Side-chain changes in an antibody Fv against a Clostridium DUF3783 protein

The target is a DUF3783 domain-containing protein from Clostridium, and the sequence used here may be just one domain of it. The site considered is mostly helical, with a short strand and neighbouring loop residues. Every structure and change in binding described here comes from computation, and none has been observed experimentally.

The target sequence is: MLENDKMILIYGLNEQESNAFKKIASEYNLPKHKIIKNDMGKMTIRDILDGLNLEVFNVDLPEEKIILFNNFTDEQLKYTINLIRETFDFSPILAVITPTSIEWTFENLLEHLIEEREWFKKQKNK

The starting antibody Fv is: VH: QVELVQSGAEVKKPGESLKISCKGSGYFFEIYYLGWVRQAPGKGLEWMGIIDPGESYARYSPSFQGQVTISADKSISTAYLQWSSLKASDTAMYYCATFDMIDGAFGYWGQGTLVTVSS VL: DIALTQPASVSGSPGQSITISCTGTSSDVEDYDGFSWYQQHPGKAPKLMIYDDSIRHSGVSNRFSGSKSGNTASLTISGLQAEDEADYYCSSFVYSLGRVVFGGGTKLTVL

Modelled complex:
């Protein structure tokens, strides 16, 4: 278990989707969440979780919807993901933060997660 | 705690089909990758493939592409390794294990399923 | 093609330190996720010890440490104990090729 706060990190949701997430988070008493913006792309996941605003550079990040979970128990993870799937008609990339990925910049993590998804598509087409 | 429980040992003849299973508990089965690893008697570990149980997409080692089928049923938290026609050279211990692509590692392992194929 | 080479065996006395090497032999492949190390006692499933070159898996003694220099990963076991006698496998995930590779294994004997 990482030493950082239990948290949900969200990237790429539009205003309506973000408001819907806020509503279910309040209604179902989900852990706190933070919105990742394009100017956070060079920040590490650790710095984002810790609430640091070290640098403001807009980067050209891919247009993907991502939800990251920090320090969730397996029961909490299952509950929260099922709620997200029941609430939204889009399929975000869902991942947990690990001792490895917490040290990555958001830009690097986002790119890697997209490549994981493409990795399976590449094998399937062969 | 994370636990992977595999089906019991199998004794088969060449040409027979076989499907062995790996049931996960203590974690959310469908959002973590799961892999299969072979170990022939007295030999080392050999990666066979991995599956995303949530999407049912599998990726195979080139050595095993077309030789086995990896599948999952997320409703019962179970992955499968399947042969349509066994060969004597398929005699080995088969492990399932959780896989994390960011860590690049197999975190938790099943107890193994011994498959013996003899004429 | 892609291979990881380990010595077939290593030995050490109780209390000593030993190092097991793992060298990538393929020249054209970048190791995307680094190196991992597994311990396997006779008749048992492998157990993850080290991942991402140097990160200890949960519950693994700090007597075990990992490092990497170039294409060679190293597992170092300090303060050898009888229970460390096992087979040790290195592994790497080569993301660009979509492959997991295991080394051939090293038998550690504690004399």
């Amino acid at each position: 278990m990482l030493e950082n706060d239990k948290m949900i990190l969200i990237y790429g949701l539009n205003e309506q989707e973000s408001n819907a997430f806020k509503k279910i988070a309040s209604e179902y008493n989900l852990p706190k969440h933070k919105i990742i913006k394009n100017d956070m792309g060079k920040m590490t996941i650790r710095d984002i979780l810790d609430g640091l605003n070290l640098e403001v550079f807009n980067v050209d990040l891919p247009e993907e919807k991502i939800i990251l979970f920090n320090n969730f128990t397996d029961e909490q993870l299952k509950y929260t993901i099922n709620l997200i799937r029941e609430t939204f008609d889009f399929s975000p990339i869902l991942a947990v933060i690990t001792p490895t990925s917490i040290e990555w910049t958001f830009e690097n993590l986002l790119e890697h997660l997209i490549e994981e998804r493409e990795w399976f598509k590449k094998q399937k087409n062969k | 705690q994370v636990e992977l429980v595999q089906s019991g040992a199998e004794v088969k003849k060449p040409g027979e089909s076989l499907k062995i299973s790996c049931k996960g508990s203590g974690y959310f089965f469908e959002i973590y990758y799961l892999g299969w690893v072979r170990q022939a008697p007295g030999k080392g570990l050999e990666w066979m493939g991995i599956i995303d149980p949530g999407e049912s997409y599998a990726r195979y080692s080139p050595s095993f592409q077309g030789q086995v089928t990896i599948s999952a049923d997320k409703s019962i938290s179970t992955a499968y390794l399947q042969w349509s026609s066994l060969k004597a050279s398929d005699t080995a211990m088969y492990y399932c294990a959780t896989f994390d692509m960011i860590d690049g590692a197999f975190g938790y392992w099943g107890q193994g399923t011994l498959v013996t194929v003899s004429s | 093609d892609i291979a990881l080479t380990q010595p077939a065996s290593v030995s050490g006395s109780p209390g000593q330190s030993i190092t097991i090497s793992c060298t990538g032999t393929s020249s054209d492949v970048e190791d995307y996720d680094g190196f991992s190390w597994y311990q396997q006692h006779p008749g048992k499933a492998p157990k993850l010890m080290i991942y991402d070159d140097s990160i200890r898996h949960s519950g693994v003694s700090n007597r075990f440490s990992g490092s990497k220099s170039g294409n060679t990963a190293s597992l170092t076991i300090s303060g050898l104990q009888a229970e460390d006698e096992a087979d040790y496998y290195c592994s790497s995930f080569v993301y660009s090729l979509g492959r997991v590779v295991f080394g051939g294994g090293t038998k550690l004997t504690v004399l």

Antibody residues are marked HC for the heavy chain or LC for the light chain, and numbering runs sequentially along each chain, not by an antibody scheme. Each variant is built on, and compared with, the best design so far, called the baseline.

The first variant combines LC Y51I, in the framework, with LC R99H, in CDR-L3, and its predicted affinity is lower. One substitution trades an aromatic ring for a branched aliphatic group, and the other removes most of a positive charge. Neither the start nor this variant can be placed reliably on the target, so contacts offer no explanation.

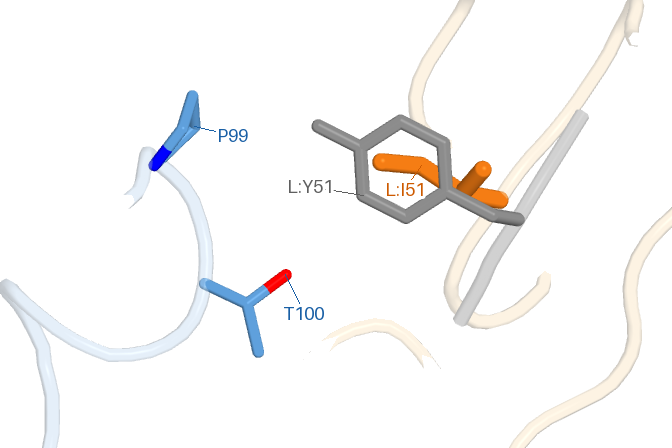
LC Y51I is shown with target Pro99 and Thr100, with the old side chain in gray, the new one in orange and target residues in blue. Throughout, dashed lines are the polar contacts of just the one model drawn; the text goes by what most predictions agree on, which may be fewer bonds.

Pairing HC F28W in CDR-H1 with LC G98L in CDR-L3 is expected to hurt. Both add bulk, and replacing glycine also restricts a loop's backbone. The binding geometry remains uncertain, and neither substitution can be blamed alone.

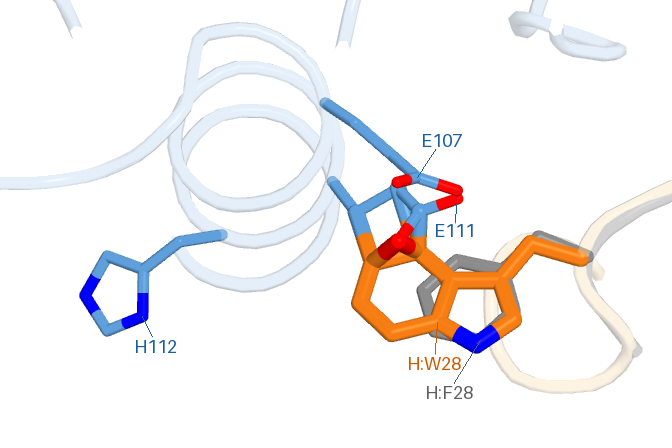
HC F28W is shown with target Glu107, Glu111 and His112, with the old binder overlaid on the new pose.

With HC M101L in CDR-H3, the antibody is predicted to bind more weakly. Leucine is hydrophobic like methionine but branched and less flexible. Shape may therefore matter here, although there is no dependable complex to check this against. The start remains the baseline.

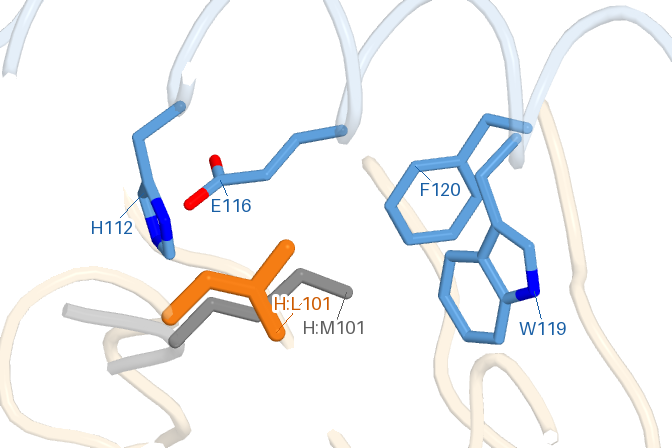
HC M101L is shown with target His112, Glu116, Trp119 and Phe120.

The next variant joins HC D100L in CDR-H3 to LC Y95F in CDR-L3, and predicted affinity is higher. The model now settles on a binding geometry. LC Phe95 lies against target His112, Glu115 and Glu116 on a helix, while HC Leu100 only grazes target Val96 and Thr98. Both substitutions remove polar groups, which may lower the cost of shedding water at the interface, but their shares cannot be separated. Both enter the baseline.

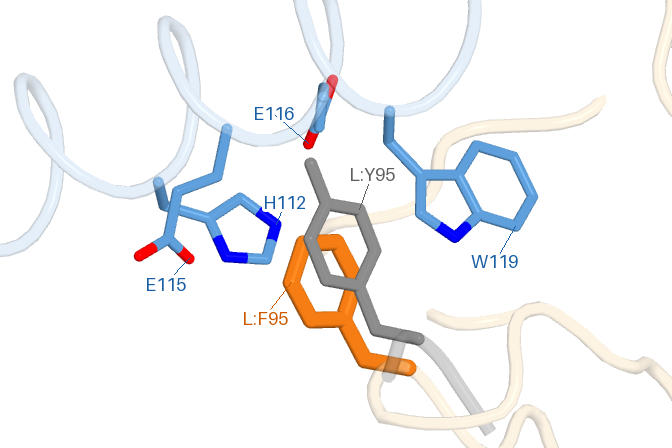
LC Y95F is shown with target His112, Glu115, Glu116 and Trp119.

HC A58T, in CDR-H2, leaves predicted affinity about the same. Threonine, like alanine, only brushes target Phe120 and Gln123. Elsewhere, a hydrogen bond from LC Asp52 to target Thr100 disappears without evident cost. The baseline keeps alanine.

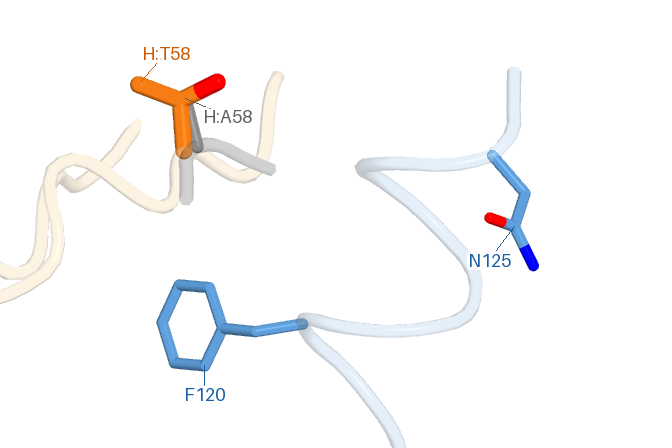
HC A58T is shown with target Phe120 and Asn125.

A variant carrying HC Y33P in CDR-H1 and LC F95I is predicted to bind more weakly. HC Tyr33 hydrogen-bonds to target Glu116 and rests against both it and Phe120, whereas proline keeps only the Phe120 contact. LC Ile95 still meets target Glu115 but no longer His112 or Glu116. Contacts also shift along the target's strand and loop. Losing aromatic coverage of the helix is a plausible cause, though either substitution could dominate, and neither is kept.

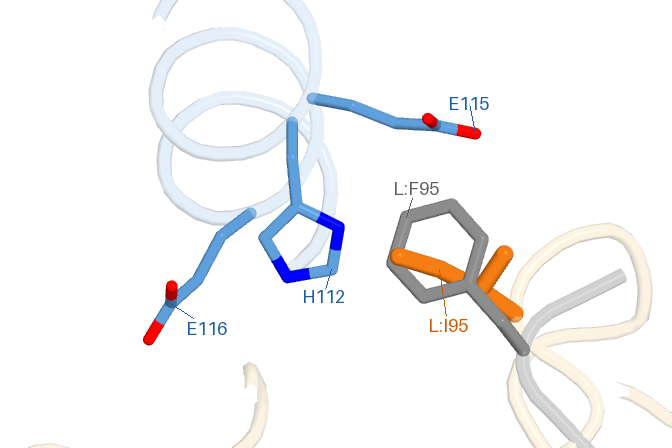
LC F95I is shown with target His112, Glu115 and Glu116.

For HC D103G, in CDR-H3, predicted binding is essentially unchanged. The aspartate hydrogen-bonds to target Thr98 and Thr100, while glycine scarcely reaches Thr100. Other contacts rearrange: HC Phe28 gains target Leu77 and HC Tyr32 gains target Val96, while packing against target Asp74, Leu94 and Lys121 is lost. Hydrogen bonds often yield little net energy because water supplies similar ones, which may apply here. The aspartate stays.

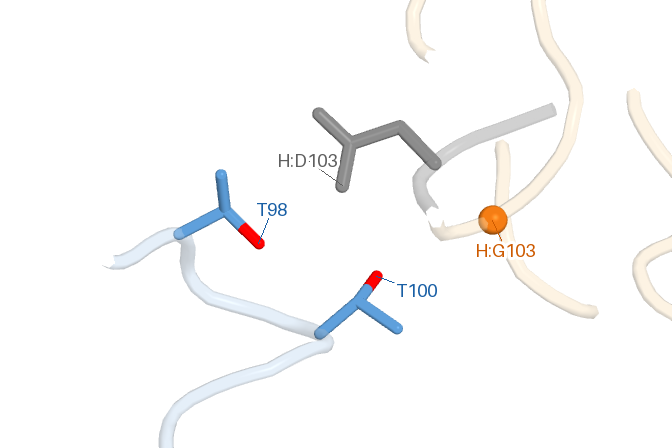
HC D103G is shown with target Thr98 and Thr100.

HC A58S is expected to make no appreciable difference and is not adopted. Serine has the same glancing contact with target Phe120 and Gln123. Since alanine, threonine and serine perform alike, this position appears indifferent among these small side chains.

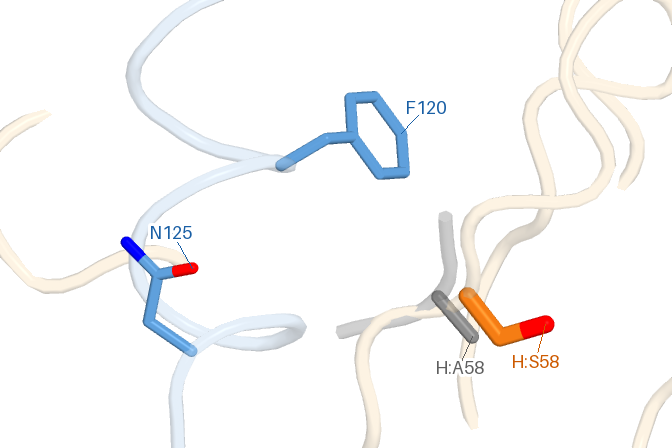
HC A58S is shown with target Phe120 and Asn125.

Predicted affinity is lower with the framework substitution LC Y51K. Tyrosine lightly touches target Pro99 and Thr100, and lysine makes no lasting contact with the target. So faint a contact hardly explains the result. The ring, which is retained, may instead support the neighbouring antibody loops, an idea compatible with the earlier variant containing LC Y51I.

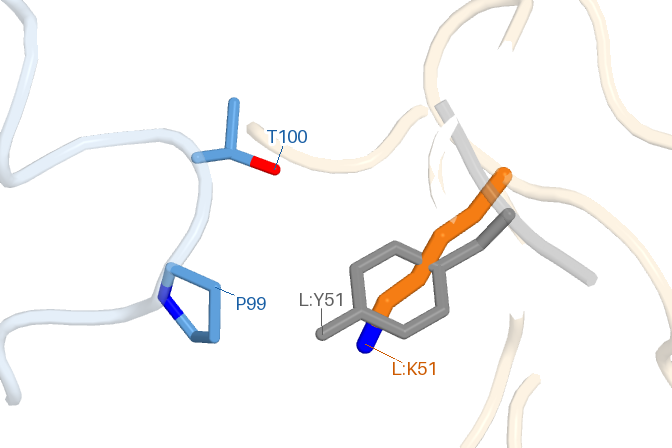
LC Y51K is shown with target Pro99 and Thr100.

With HC Y57G, in CDR-H2, the antibody is predicted to bind more tightly. Tyrosine lies against target Phe120 and Lys121, whereas glycine only skims Phe120, and the hydrogen bond from LC Asp52 to target Thr100 is lost too. These losses do not account for a gain. Perhaps the large ring fits awkwardly beside the helix. HC Gly57 joins the baseline.

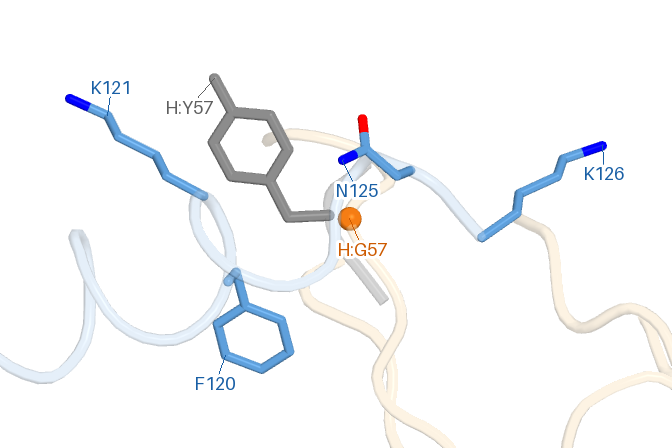
HC Y57G is shown with target Phe120, Lys121, Asn125 and Lys126.

LC F95A is expected to hurt severely. In the baseline, LC Phe95 nestles among target His112, Glu115, Glu116 and Trp119, and its backbone hydrogen-bonds to that tryptophan. With alanine, the complex can no longer be modelled with confidence. Residues three or four apart share a face of a helix, and a broad ring can span them as a methyl group cannot. This single substitution suggests that the phenylalanine is an anchor, and it stays.

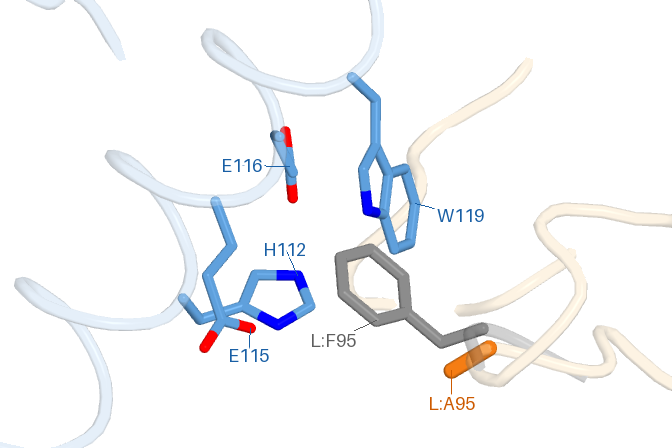
LC F95A is shown with target His112, Glu115, Glu116 and Trp119.

In CDR-H3, HC I102V is expected to help. Isoleucine contacts target Ser101, Trp104, Leu109 and His112, while valine, one carbon smaller, keeps Ser101 and Trp104. The contacts alone do not explain the improvement, but the space may be tight enough that a smaller hydrophobic group sits with less strain. Valine is carried forward.

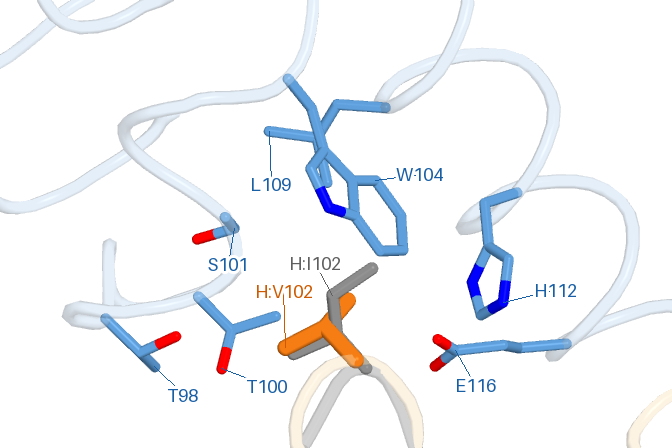
HC I102V is shown with target residues including Ser101, Trp104, Leu109 and His112.

When HC G57E is combined with LC V94F in CDR-L3, predicted affinity is higher. HC Glu57 rests against target Phe120, which glycine hardly reached, while neither side chain at LC position 94 holds a target contact. Elsewhere, HC Ile50 gains target Trp119, HC Gln65 gains target Gln123, and LC Asp52 recovers its hydrogen bond to target Thr100. Glutamate may restore packing without tyrosine's bulk, and its charge may suit this lysine-rich end of the target. LC Phe94 could also act indirectly by shaping its loop, so the credit belongs to the pair, and both join the baseline.

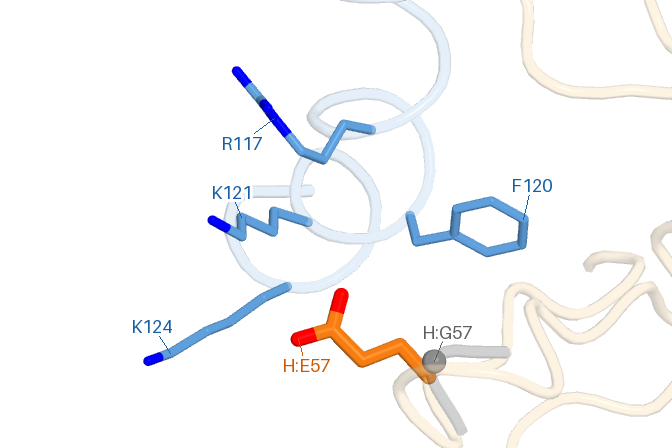
HC G57E is shown with target Arg117, Phe120, Lys121 and Lys124.

The CDR-H2 variant HC R59F is predicted to bind more weakly. Arginine lies along target Trp119 and Gln123 and donates a hydrogen bond to the tryptophan's backbone. Phenylalanine keeps that packing and adds target Phe120, but cannot make the bond. HC Ile50 also loses target Trp119 and Phe120, and HC Ile31 loses target Leu77. The missing bond and disturbed neighbours probably outweigh the new contact. Arginine remains.

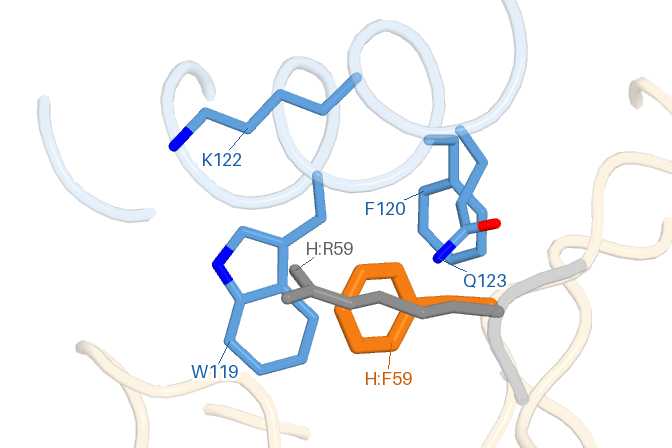
HC R59F is shown with target Trp119, Phe120, Lys122 and Gln123.

HC F28L together with LC D52I, in CDR-L2, gives lower predicted affinity. HC Leu28 touches target Lys78 and Ile81, as phenylalanine does. LC Ile52 stays against target Thr100 but gives up the hydrogen bond, and HC Ile31 loses target Ala95. Earlier variants shed that bond without evident harm, so its loss is an incomplete explanation. A nonpolar group beside the threonine hydroxyl, or the smaller surface of leucine, could contribute. Neither substitution is kept.

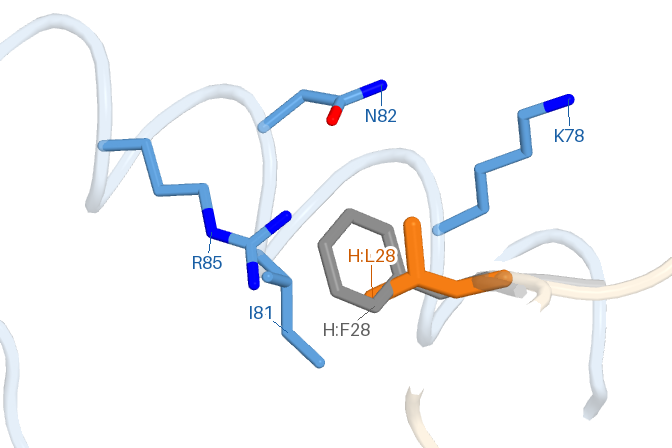
HC F28L is shown with target Lys78, Ile81, Asn82 and Arg85.

With HC V102K, predicted affinity is far lower. Lysine keeps valine's contact with target Trp104, exchanges Ser101 for Leu109 and forms a salt bridge with target Glu116, while LC Asp52 loses its packing against target Thr100. Fitting a long, charged side chain among hydrophobic residues probably costs more than the salt bridge returns. This agrees with the preference for valine over isoleucine, and valine stays.

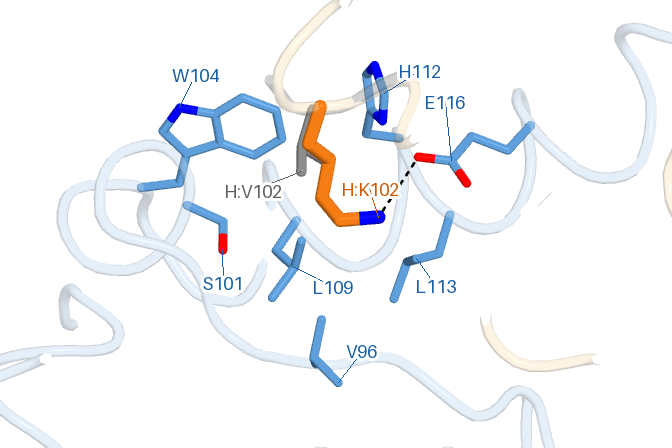
HC V102K is shown with target residues including Ser101, Trp104, Leu109 and Glu116.

The best design overall differs from the start by HC Y57E (by way of glycine), HC D100L, HC I102V, LC V94F and LC Y95F. It is predicted to bind far more tightly than the start, and its interface is modelled with confidence.

Its sequence is: VH: QVELVQSGAEVKKPGESLKISCKGSGYFFEIYYLGWVRQAPGKGLEWMGIIDPGESEARYSPSFQGQVTISADKSISTAYLQWSSLKASDTAMYYCATFLMVDGAFGYWGQGTLVTVSS VL: DIALTQPASVSGSPGQSITISCTGTSSDVEDYDGFSWYQQHPGKAPKLMIYDDSIRHSGVSNRFSGSKSGNTASLTISGLQAEDEADYYCSSFFFSLGRVVFGGGTKLTVL

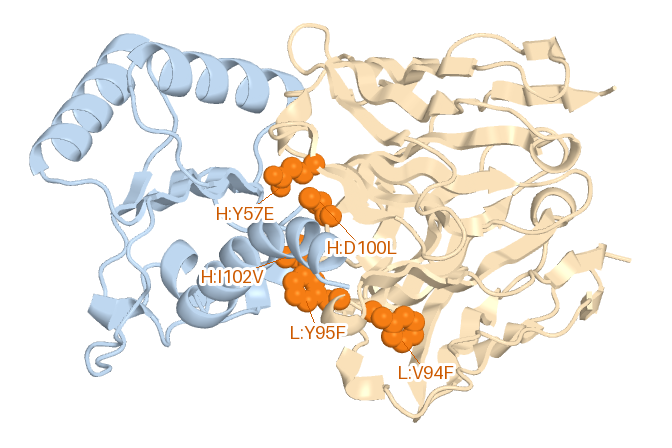
The whole final complex is shown with the target in pale blue, the antibody in pale orange and the side chains that differ from the start as orange spheres.

Against this target, the predictions favor aromatic and hydrophobic coverage of the helical surface from target His112 to Gln123. The clearest requirement is a broad ring at LC position 95, best met here by phenylalanine. HC Tyr33 and HC Met101 cover target Glu116 and Phe120, and HC Arg59 combines packing with a hydrogen bond to the backbone of target Trp119. Beside target Trp104, HC position 102 does best with a compact hydrophobic residue. At HC position 57, glycine is favored over tyrosine, while HC Glu57, LC Phe94 and HC Leu100 are supported only as members of pairs.

Around this centre, HC Phe28 and HC Ile31 cover the target's other helix and its strand, and HC Glu30 forms a salt bridge with target Arg85, though no variant isolates their value. HC Asp103 and LC Asp52 give the target's loop threonines polar partners, but the former can become glycine at little predicted cost, and HC position 58 accepts several small residues. The predictions argue against shrinking the ring at LC position 95, putting lysine at HC position 102 or LC position 51, swapping HC Met101 for leucine, or trading the hydrogen bond of HC Arg59 for extra aromatic contact.